# A nanobody against gamma-crystallin D

Let's begin with the surface this nanobody covered on gamma-crystallin D, a protein of the eye lens. It was a patch of strands and loops, with hydrophobic side chains lying among charged ones.

The target sequence: LSSPSLQITFYEDRGFQGRHYECSSDHANLQPYVGRCNSIRVDSGCWMLYEQPNFSGCQYFLRRGDYPDYQQWMGLSDSIRSCRLI

The starting nanobody: QVQLVETGGGLVQAGGSLRLSCVASGGTFIIDRMGWFRQAPGKERDFVAGIRWSGGSTYYQDSVKGRFTISRDNAKNTVYLQMNSLKPEDTAVYYCKAIIRYLSNPNIRYAVWGRGTLVTVSS

Backbone model:
Amino acid sequence: LSSPSLQITFYEDRGFQGRHYECSSDHANLQPYVGRCNSIRVDSGCWMLYEQPNFSGCQYFLRRGDYPDYQQWMGLSDSIRSCRLI
Amino acid sequence: QVQLVETGGGLVQAGGSLRLSCVASGGTFIIDRMGWFRQAPGKERDFVAGIRWSGGSTYYQDSVKGRFTISRDNAKNTVYLQMNSLKPEDTAVYYCKAIIRYLSNPNIRYAVWGRGTLVTVSS
Repeated sequence: LSSPSLQITFYEDRGFQGRHYECSSDHANLQPYVGRCNSIRVDSGCWMLYEQPNFSGCQYFLRRGDYPDYQQWMGLSDSIRSCRLI
Repeated sequence: QVQLVETGGGLVQAGGSLRLSCVASGGTFIIDRMGWFRQAPGKERDFVAGIRWSGGSTYYQDSVKGRFTISRDNAKNTVYLQMNSLKPEDTAVYYCKAIIRYLSNPNIRYAVWGRGTLVTVSS
């Protein structure tokens, strides 16, 4: 199961509201777990997020911190479909 | 304990090249991935490039794509960063990072950082 030392949480709604998914590893496809992504907490580690599955499309670097809406990671939409520990 | 030691930093003219190396050592561990971050004066530490140890896939920050190349030597537990077409804005302390696991508890991943190596690019 996931390790608390390297963790990111995806929230469906802005302001860390709605359904959420905690993850601590690479995901080539986030769609089964996260339909929309409108806020993110990076508790630990550094992460690269991608708008398309399989680490494709626009990418966004997130360090530890709170991102209450997708403009905070400079995103263009609520579409995050893969993620990678970096 | 696992230690990362970077070498290869220095002073170089704009347009020039440098190659950084980072060796992971200290006990028994499994490398999941290694990579490079950099920190310019007064700025937060930013991602530069990374490589998955299994399979060797690479990924880069947009600002260095086409200029920097990350590679590895599995036998030496070493990652390299070839930096070409250097610009003054590449000036920073470059930090090696590894994500590792220990056989005693292989489900837990640990981030380990090196001490950094200074790269100065003069105009």

Numbering runs sequentially along each chain, without an antibody scheme. Every structure and binding outcome here was predicted by computer, and none was measured.

The binder's framework residues F37 and F47 lay against target F61 and I86, while its E44, R45 and D46 met target R63. Its CDR loops reached target D26 and the stretch from R84 to I86. Each variant was made from, and compared with, the best design so far, which I'll call the parent. Mutations are always in the binder.

## Around target D26 and L85

We started with R to W at position 33, Y to L at 59 and N to T at 107. In CDR1, R33 had formed a salt bridge with target D26, packed on target L85 and hydrogen-bonded to its backbone. Y59, in CDR2, had rested on target R84 and I86, and N107 had no steady contact. Per the model, these mutations probably impaired recognition severely. No reliable pose emerged, and either the lost charge or the lost ring could have contributed.

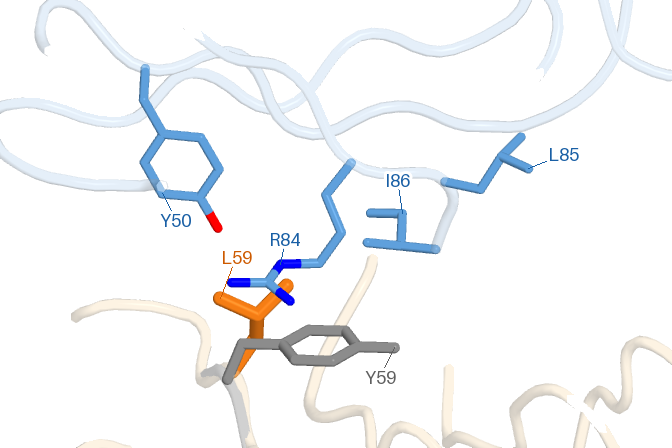
Y to L at 59, overlaid on the parent's pose near target R84 and I86, with the old side chain gray, the new one orange and target residues blue. Throughout, dashed lines are the polar contacts of just the one model drawn; the text follows the consensus of the predictions, so the two can differ.

Next came R to Y at position 33, the partner of target D26 and L85, and Y to F at 110, which had no lasting contact. With this pair, the binder was expected to bind far less tightly. It could not be placed with confidence, perhaps because tyrosine cannot replace a salt bridge.

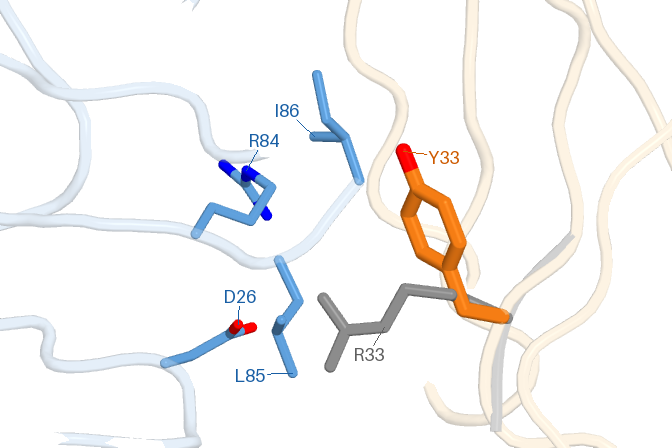
R to Y at 33, overlaid on the parent's pose beside target D26 and L85.

Then we had R to N at position 33 alone, again removing the arginine that touched target D26 and L85. Introduce it, and what you got was a steep decline in predicted binding. The pose was uncertain, suggesting that in this parent a short, neutral amide could not do the arginine's work.

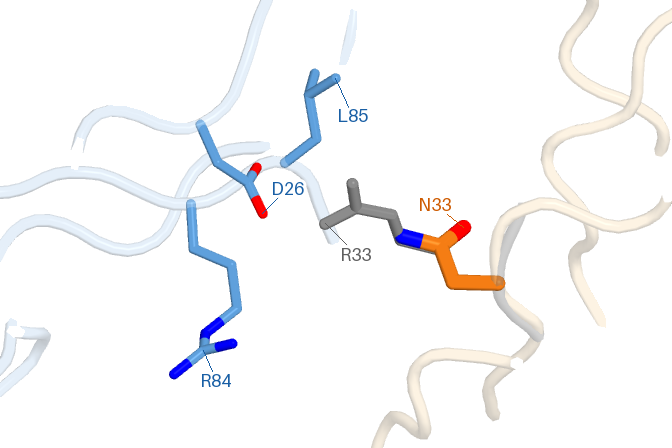
R to N at 33, laid onto the parent's pose near target D26 and L85.

Another variant combined R to N at position 52, K to V at 97 and R to L at 109. R52 had also paired with target D26, while in CDR3, K97 and R109 had hydrogen-bonded to the backbones of target I86 and S24, respectively. This variant was thought to leave the binder much less able to bind. No dependable pose remained, plausibly because so much charge and hydrogen bonding went at once.

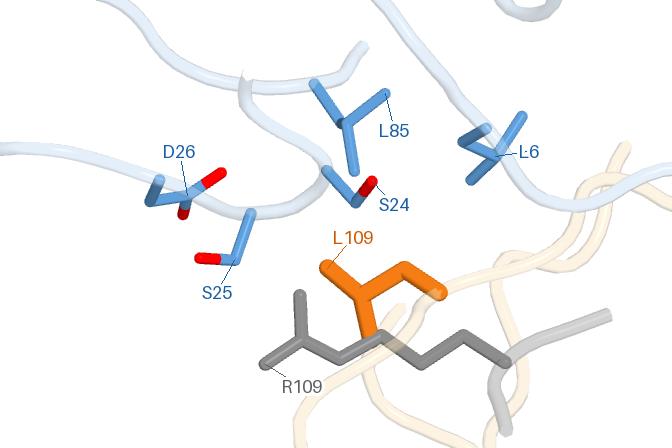
R to L at 109, with target S24, S25 and L85.

Now consider R to K at position 33, against target D26 and L85, with Y to W at 59, against target R84 and I86. Per the model, the pair probably left recognition intact, and the parent stayed. Both new residues kept the old contacts, presumably because charge and aromatic character survived. Elsewhere, binder R52 lost its salt bridge and R109 its hydrogen bond, with no evident net cost.

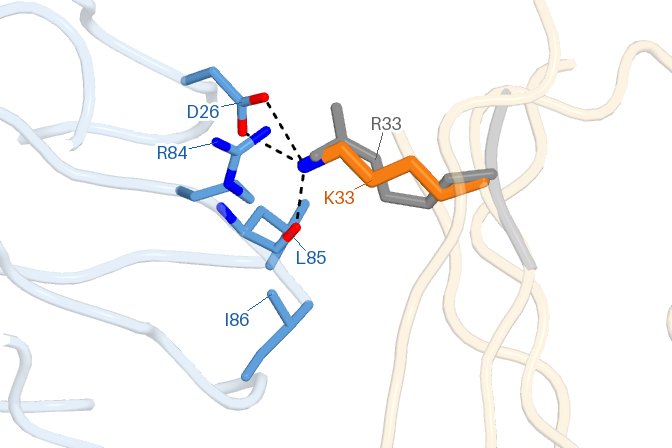
R to K at 33, beside target D26 and L85.

## The stretch from target R84 to I86

We moved on to R to N at position 52, S to A at 57 and Y to D at 59. R52 had paired with target D26, S57 had grazed target R84, and Y59 had covered target R84 and I86. With these mutations, the binder was expected to bind far more weakly. The model found no convincing pose. Aspartate might seem a partner for target R84, but it offers little surface for I86, and it may not have acted alone.

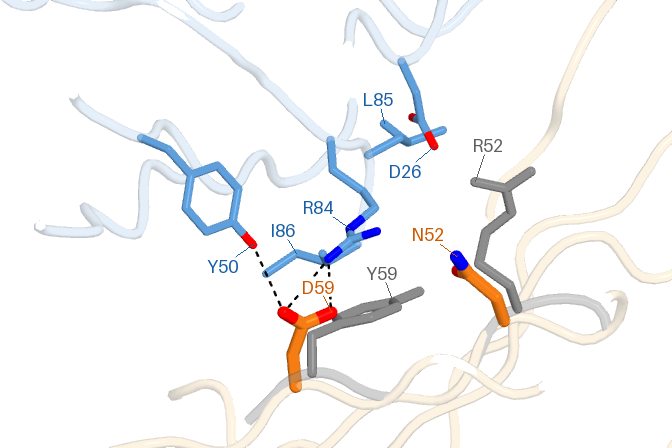
Y to D at 59 and R to N at 52, near target D26, R84 and I86.

Y to L at position 59 then appeared with R to A at 109, replacing the ring on target R84 and I86 and the hydrogen-bond donor to target S24. The result was a large drop in predicted binding, with no trustworthy pose. Leucine is hydrophobic but lacks a flat face, which may have mattered, although the loss of R109 clouds that reading.

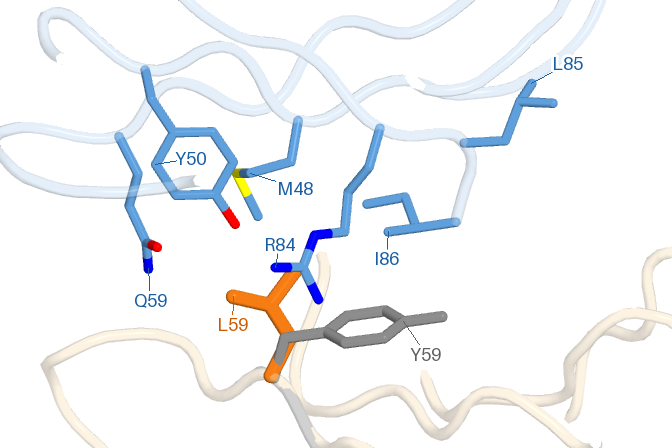
Y to L at 59, facing target Y50, R84 and I86.

The next variant carried S to R at position 57, K to D at 97 and R to Q at 109. The old residues had, respectively, brushed target R84 and bonded to the backbones of target I86 and S24. It was thought to leave the binder less able to bind, and its placement was unclear. Aspartate cannot donate lysine's hydrogen bond, and a new arginine might repel target R84, but neither idea was tested separately.

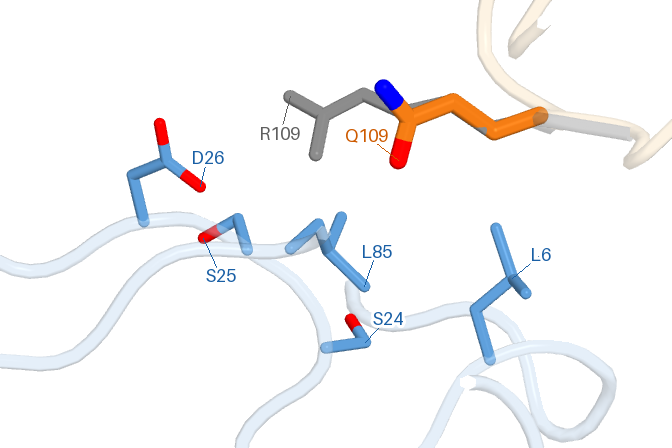
R to Q at 109, overlaid on the parent's pose near target S24 and S25.

Then came Y to F at position 59, I to D at 108 and Y to H at 110. Y59 had lain on target R84 and I86, I108 had just reached target S3, and Y110 had no steady partner. Per the model, this set probably enhanced recognition, and it became the parent. F59 kept the packing, D108 grazed target P4, H110 stayed free, and binder I99 gained contact with target L6. CDR3 may have settled differently, but no single mutation could be credited.

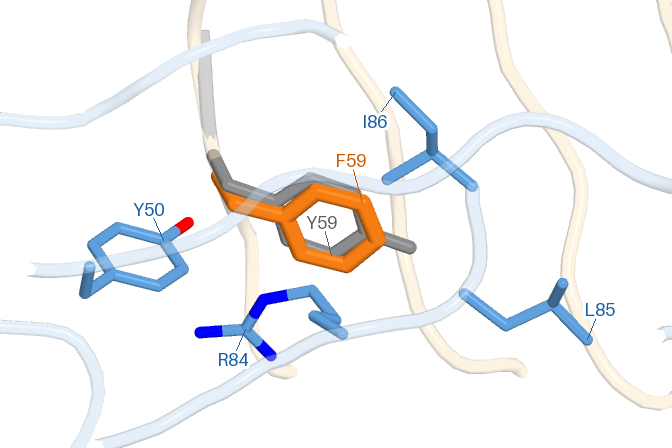
Y to F at 59, against target R84 and I86.

On this new parent we saw R to H at position 33, the contact with target D26 and L85, and F to Y at 59, over target R84 and I86. With both, the binder was expected to bind much less tightly. No clear pose formed. Histidine, shorter than arginine and mostly neutral, was the likelier cause, since tyrosine had already fitted at 59.

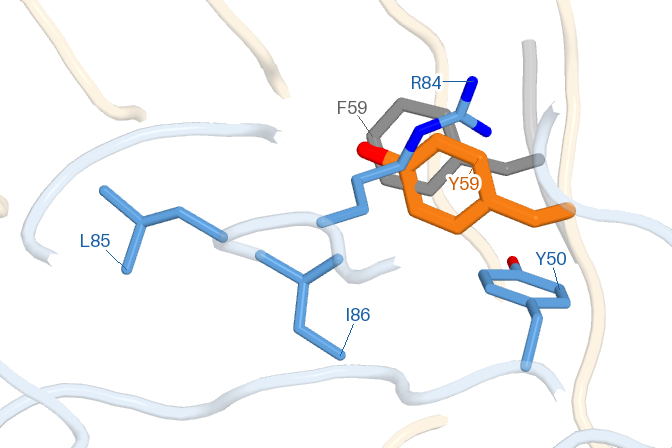
F to Y at 59, near target R84 and I86.

What about F to K at position 59 by itself, replacing the ring on target R84 and I86? Introduce it, and you got a sharp decline in predicted binding, without a reliable pose. Lysine probably gave up the flat packing surface while bringing positive charge toward target R84.

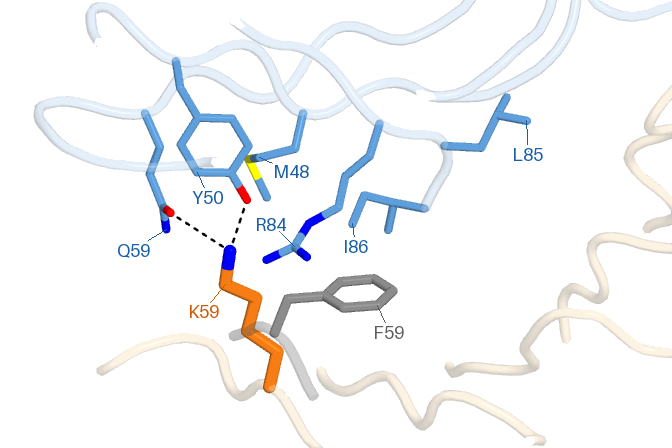
F to K at 59, among target Y50, R84 and I86.

We then had F to R at position 59, K to N at 97 and D to I at 108. F59 had packed on target R84 and I86, K97 had bonded to the target's I86 backbone, and D108 had skimmed target P4. The variant was thought to be far less able to bind. Its pose was unresolved. Arginine may have shared lysine's difficulty, though the other mutations could also have hurt.

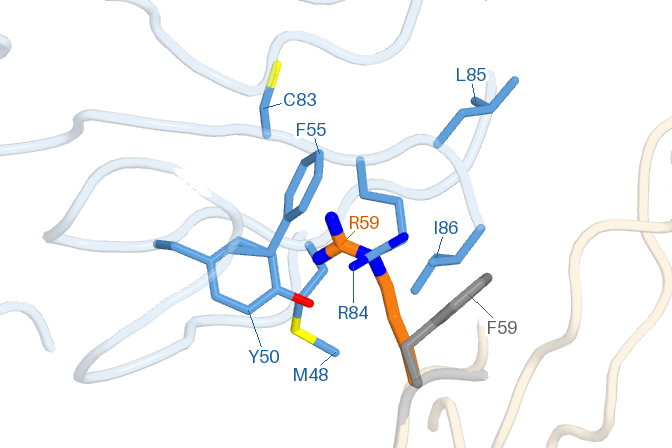
F to R at 59, laid onto the parent's pose near target Y50, R84 and I86.

A set of acids followed: R to D at position 52, F to E at 59 and D to E at 108. The old residues had met target D26, target R84 and I86, and, faintly, target P4. Per the model, these probably impaired recognition badly. No firm pose appeared, plausibly because an acid now faced target D26 and the ring was gone too.

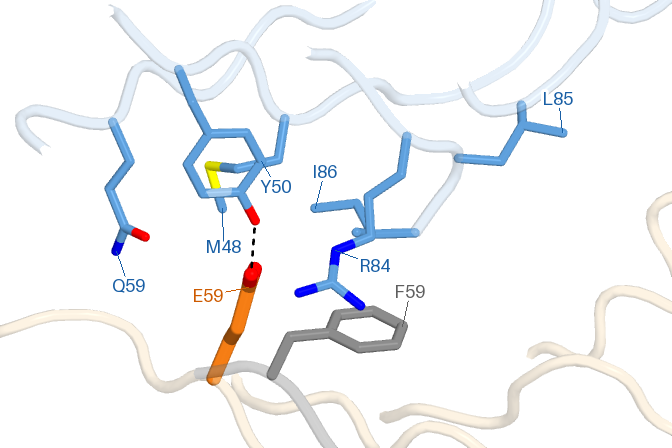
F to E at 59, beside target R84 and I86.

Next, R to E at position 52 replaced a partner of target D26, and F to Q at 59 replaced the ring on target R84 and I86. With these, the binder was expected to bind less tightly. E52 sat close to the like charge of target D26, and the new glutamine packed on target R84 but no longer on I86. Binder R33 gained packing on target I86 but approached the positive R84, and binder I99 lost target L6. Repulsion and thinner packing probably outweighed the gains, including a salt bridge from binder D46 to target R63.

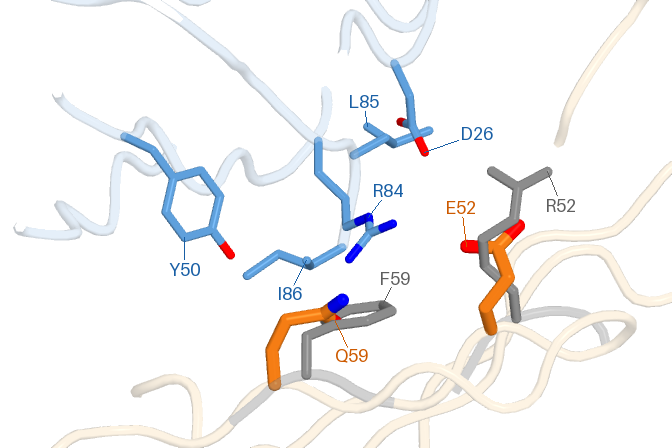
F to Q at 59 and R to E at 52, with target D26, R84 and I86.

Then F to Y at position 59 was tried alone, adding a hydroxyl to the ring on target R84 and I86. What we got was an improvement in predicted binding, and a new parent. Y59 touched the same residues, so the contacts don't explain the gain. It did suggest that the earlier improvement came from the mutations at 108 or 110, and that H33 had spoiled the previous return to tyrosine.

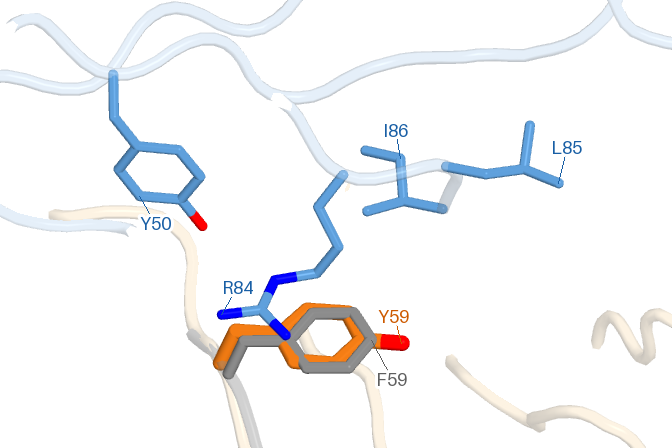
F to Y at 59, over target R84 and I86.

## The CDR loops and the rim of the site

S to N at position 54 and H to D at 110 changed residues with no steady hold on the target. This variant was thought to leave the binder about as able to bind, and it was not kept. Neither new residue found a partner, which may explain the tolerance, although binder K97 lost its hydrogen bond to target I86.

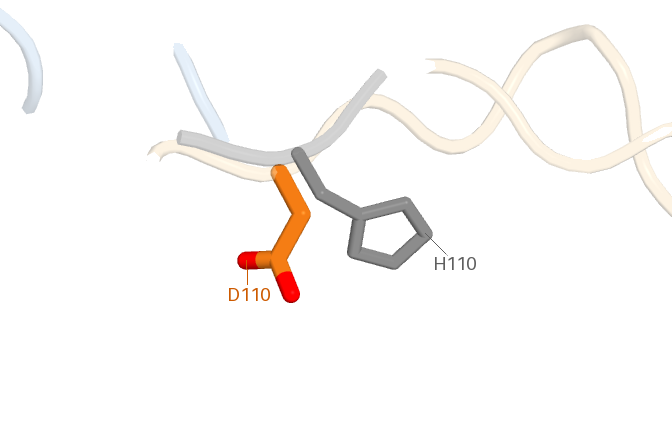
H to D at 110, with no target residue near enough to draw.

R to N at position 33 returned, now with T to A at 58. R33 had engaged target D26 and L85, while T58 had no lasting contact. Per the model, the pair probably enhanced recognition, and it became the parent. N33 kept only the hydrogen bond to the target's L85 backbone. Binder D108 now hydrogen-bonded to the side chain and backbone of target S5, and binder I99 packed on target I86. Meanwhile, binder R109 lost its bond to target S24, and D62 its packing on target Q59.

Remember that this same asparagine had fared very poorly in the starting design. The new CDR3 contacts may have made up for the salt bridge, but we cannot separate the roles of A58, D108 and H110.

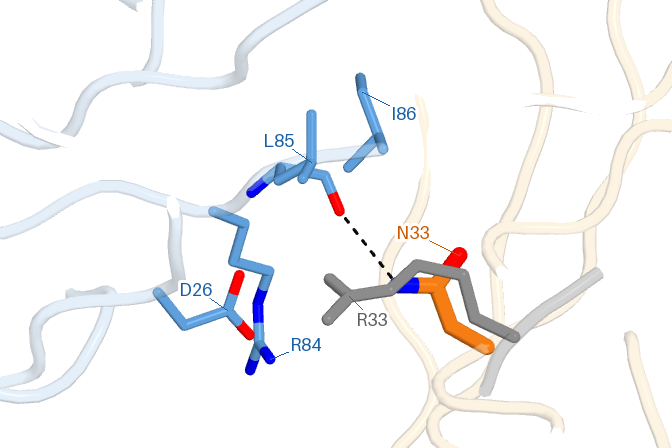
R to N at 33, near target D26 and L85.

From there came N to T at position 33, N to R at 105 and R to L at 109. N33 had bonded to the target's L85 backbone, N105 had no steady contact, and R109 had packed on target S25 and L85. With these, the binder was expected to bind far less tightly. No credible pose remained. Perhaps threonine was too short for the backbone bond, or leucine fitted poorly where arginine had lain.

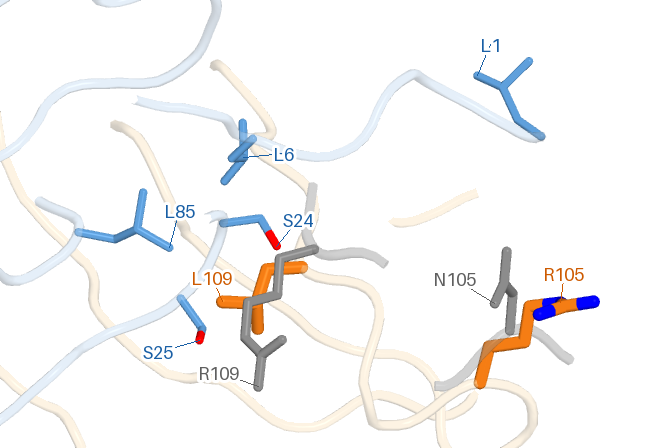
R to L at 109 and N to R at 105, with target L6, S25 and L85.

R to E at position 52 was then paired with D to L at 108. R52 had bridged to target D26, despite lying near target R84, and D108 had bonded to target S5. The outcome was a large decline in predicted binding. E52 made no steady contact, and L108 packed on target S3 instead. Binder R109 picked up a salt bridge to target D26 but left S25, and binder D62 lost its hydrogen bond to target Q59. The new contacts apparently could not replace the polar ones lost.

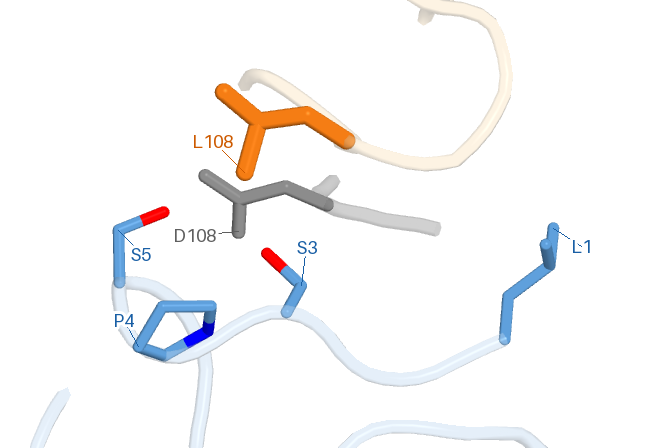
D to L at 108, beside target S3, P4 and S5.

## What this target wants

The best design carried R to N at position 33, T to A at 58, I to D at 108 and Y to H at 110. It was predicted to bind far better than the start, with moderate confidence in its interface.

Its sequence: QVQLVETGGGLVQAGGSLRLSCVASGGTFIIDNMGWFRQAPGKERDFVAGIRWSGGSAYYQDSVKGRFTISRDNAKNTVYLQMNSLKPEDTAVYYCKAIIRYLSNPNDRHAVWGRGTLVTVSS

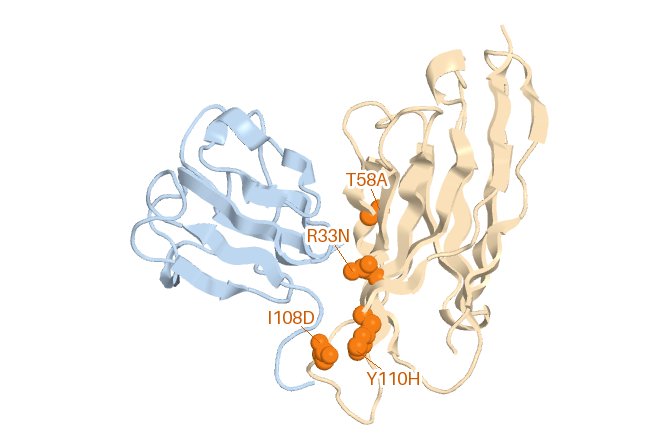
The final complex, with the target pale blue, the binder pale orange and side chains that differ from the start as orange spheres.

The predictions favored an aromatic ring at binder position 59, ideally tyrosine, over target R84 and I86. They favored R52 opposite target D26, K97 at the target's I86 backbone, R109 along target S25 and L85, and D108 bonding to target S5, though these were only changed alongside other mutations. At 33, the better-faring designs kept a hydrogen-bond donor to the target's L85 backbone: arginine or lysine early on, and asparagine only in the later background.

Other supporting residues were never varied. Binder F37, F47 and I99 supplied hydrophobic packing around target F61, L85 and I86, the acids E44 and D46 paired with target R63, and Y60 and D62 hydrogen-bonded to target Q59.

As for what to avoid, the predictions went against variants with non-aromatic residues at 59, rings at 33, acids at 52, or several polar contacts stripped out together.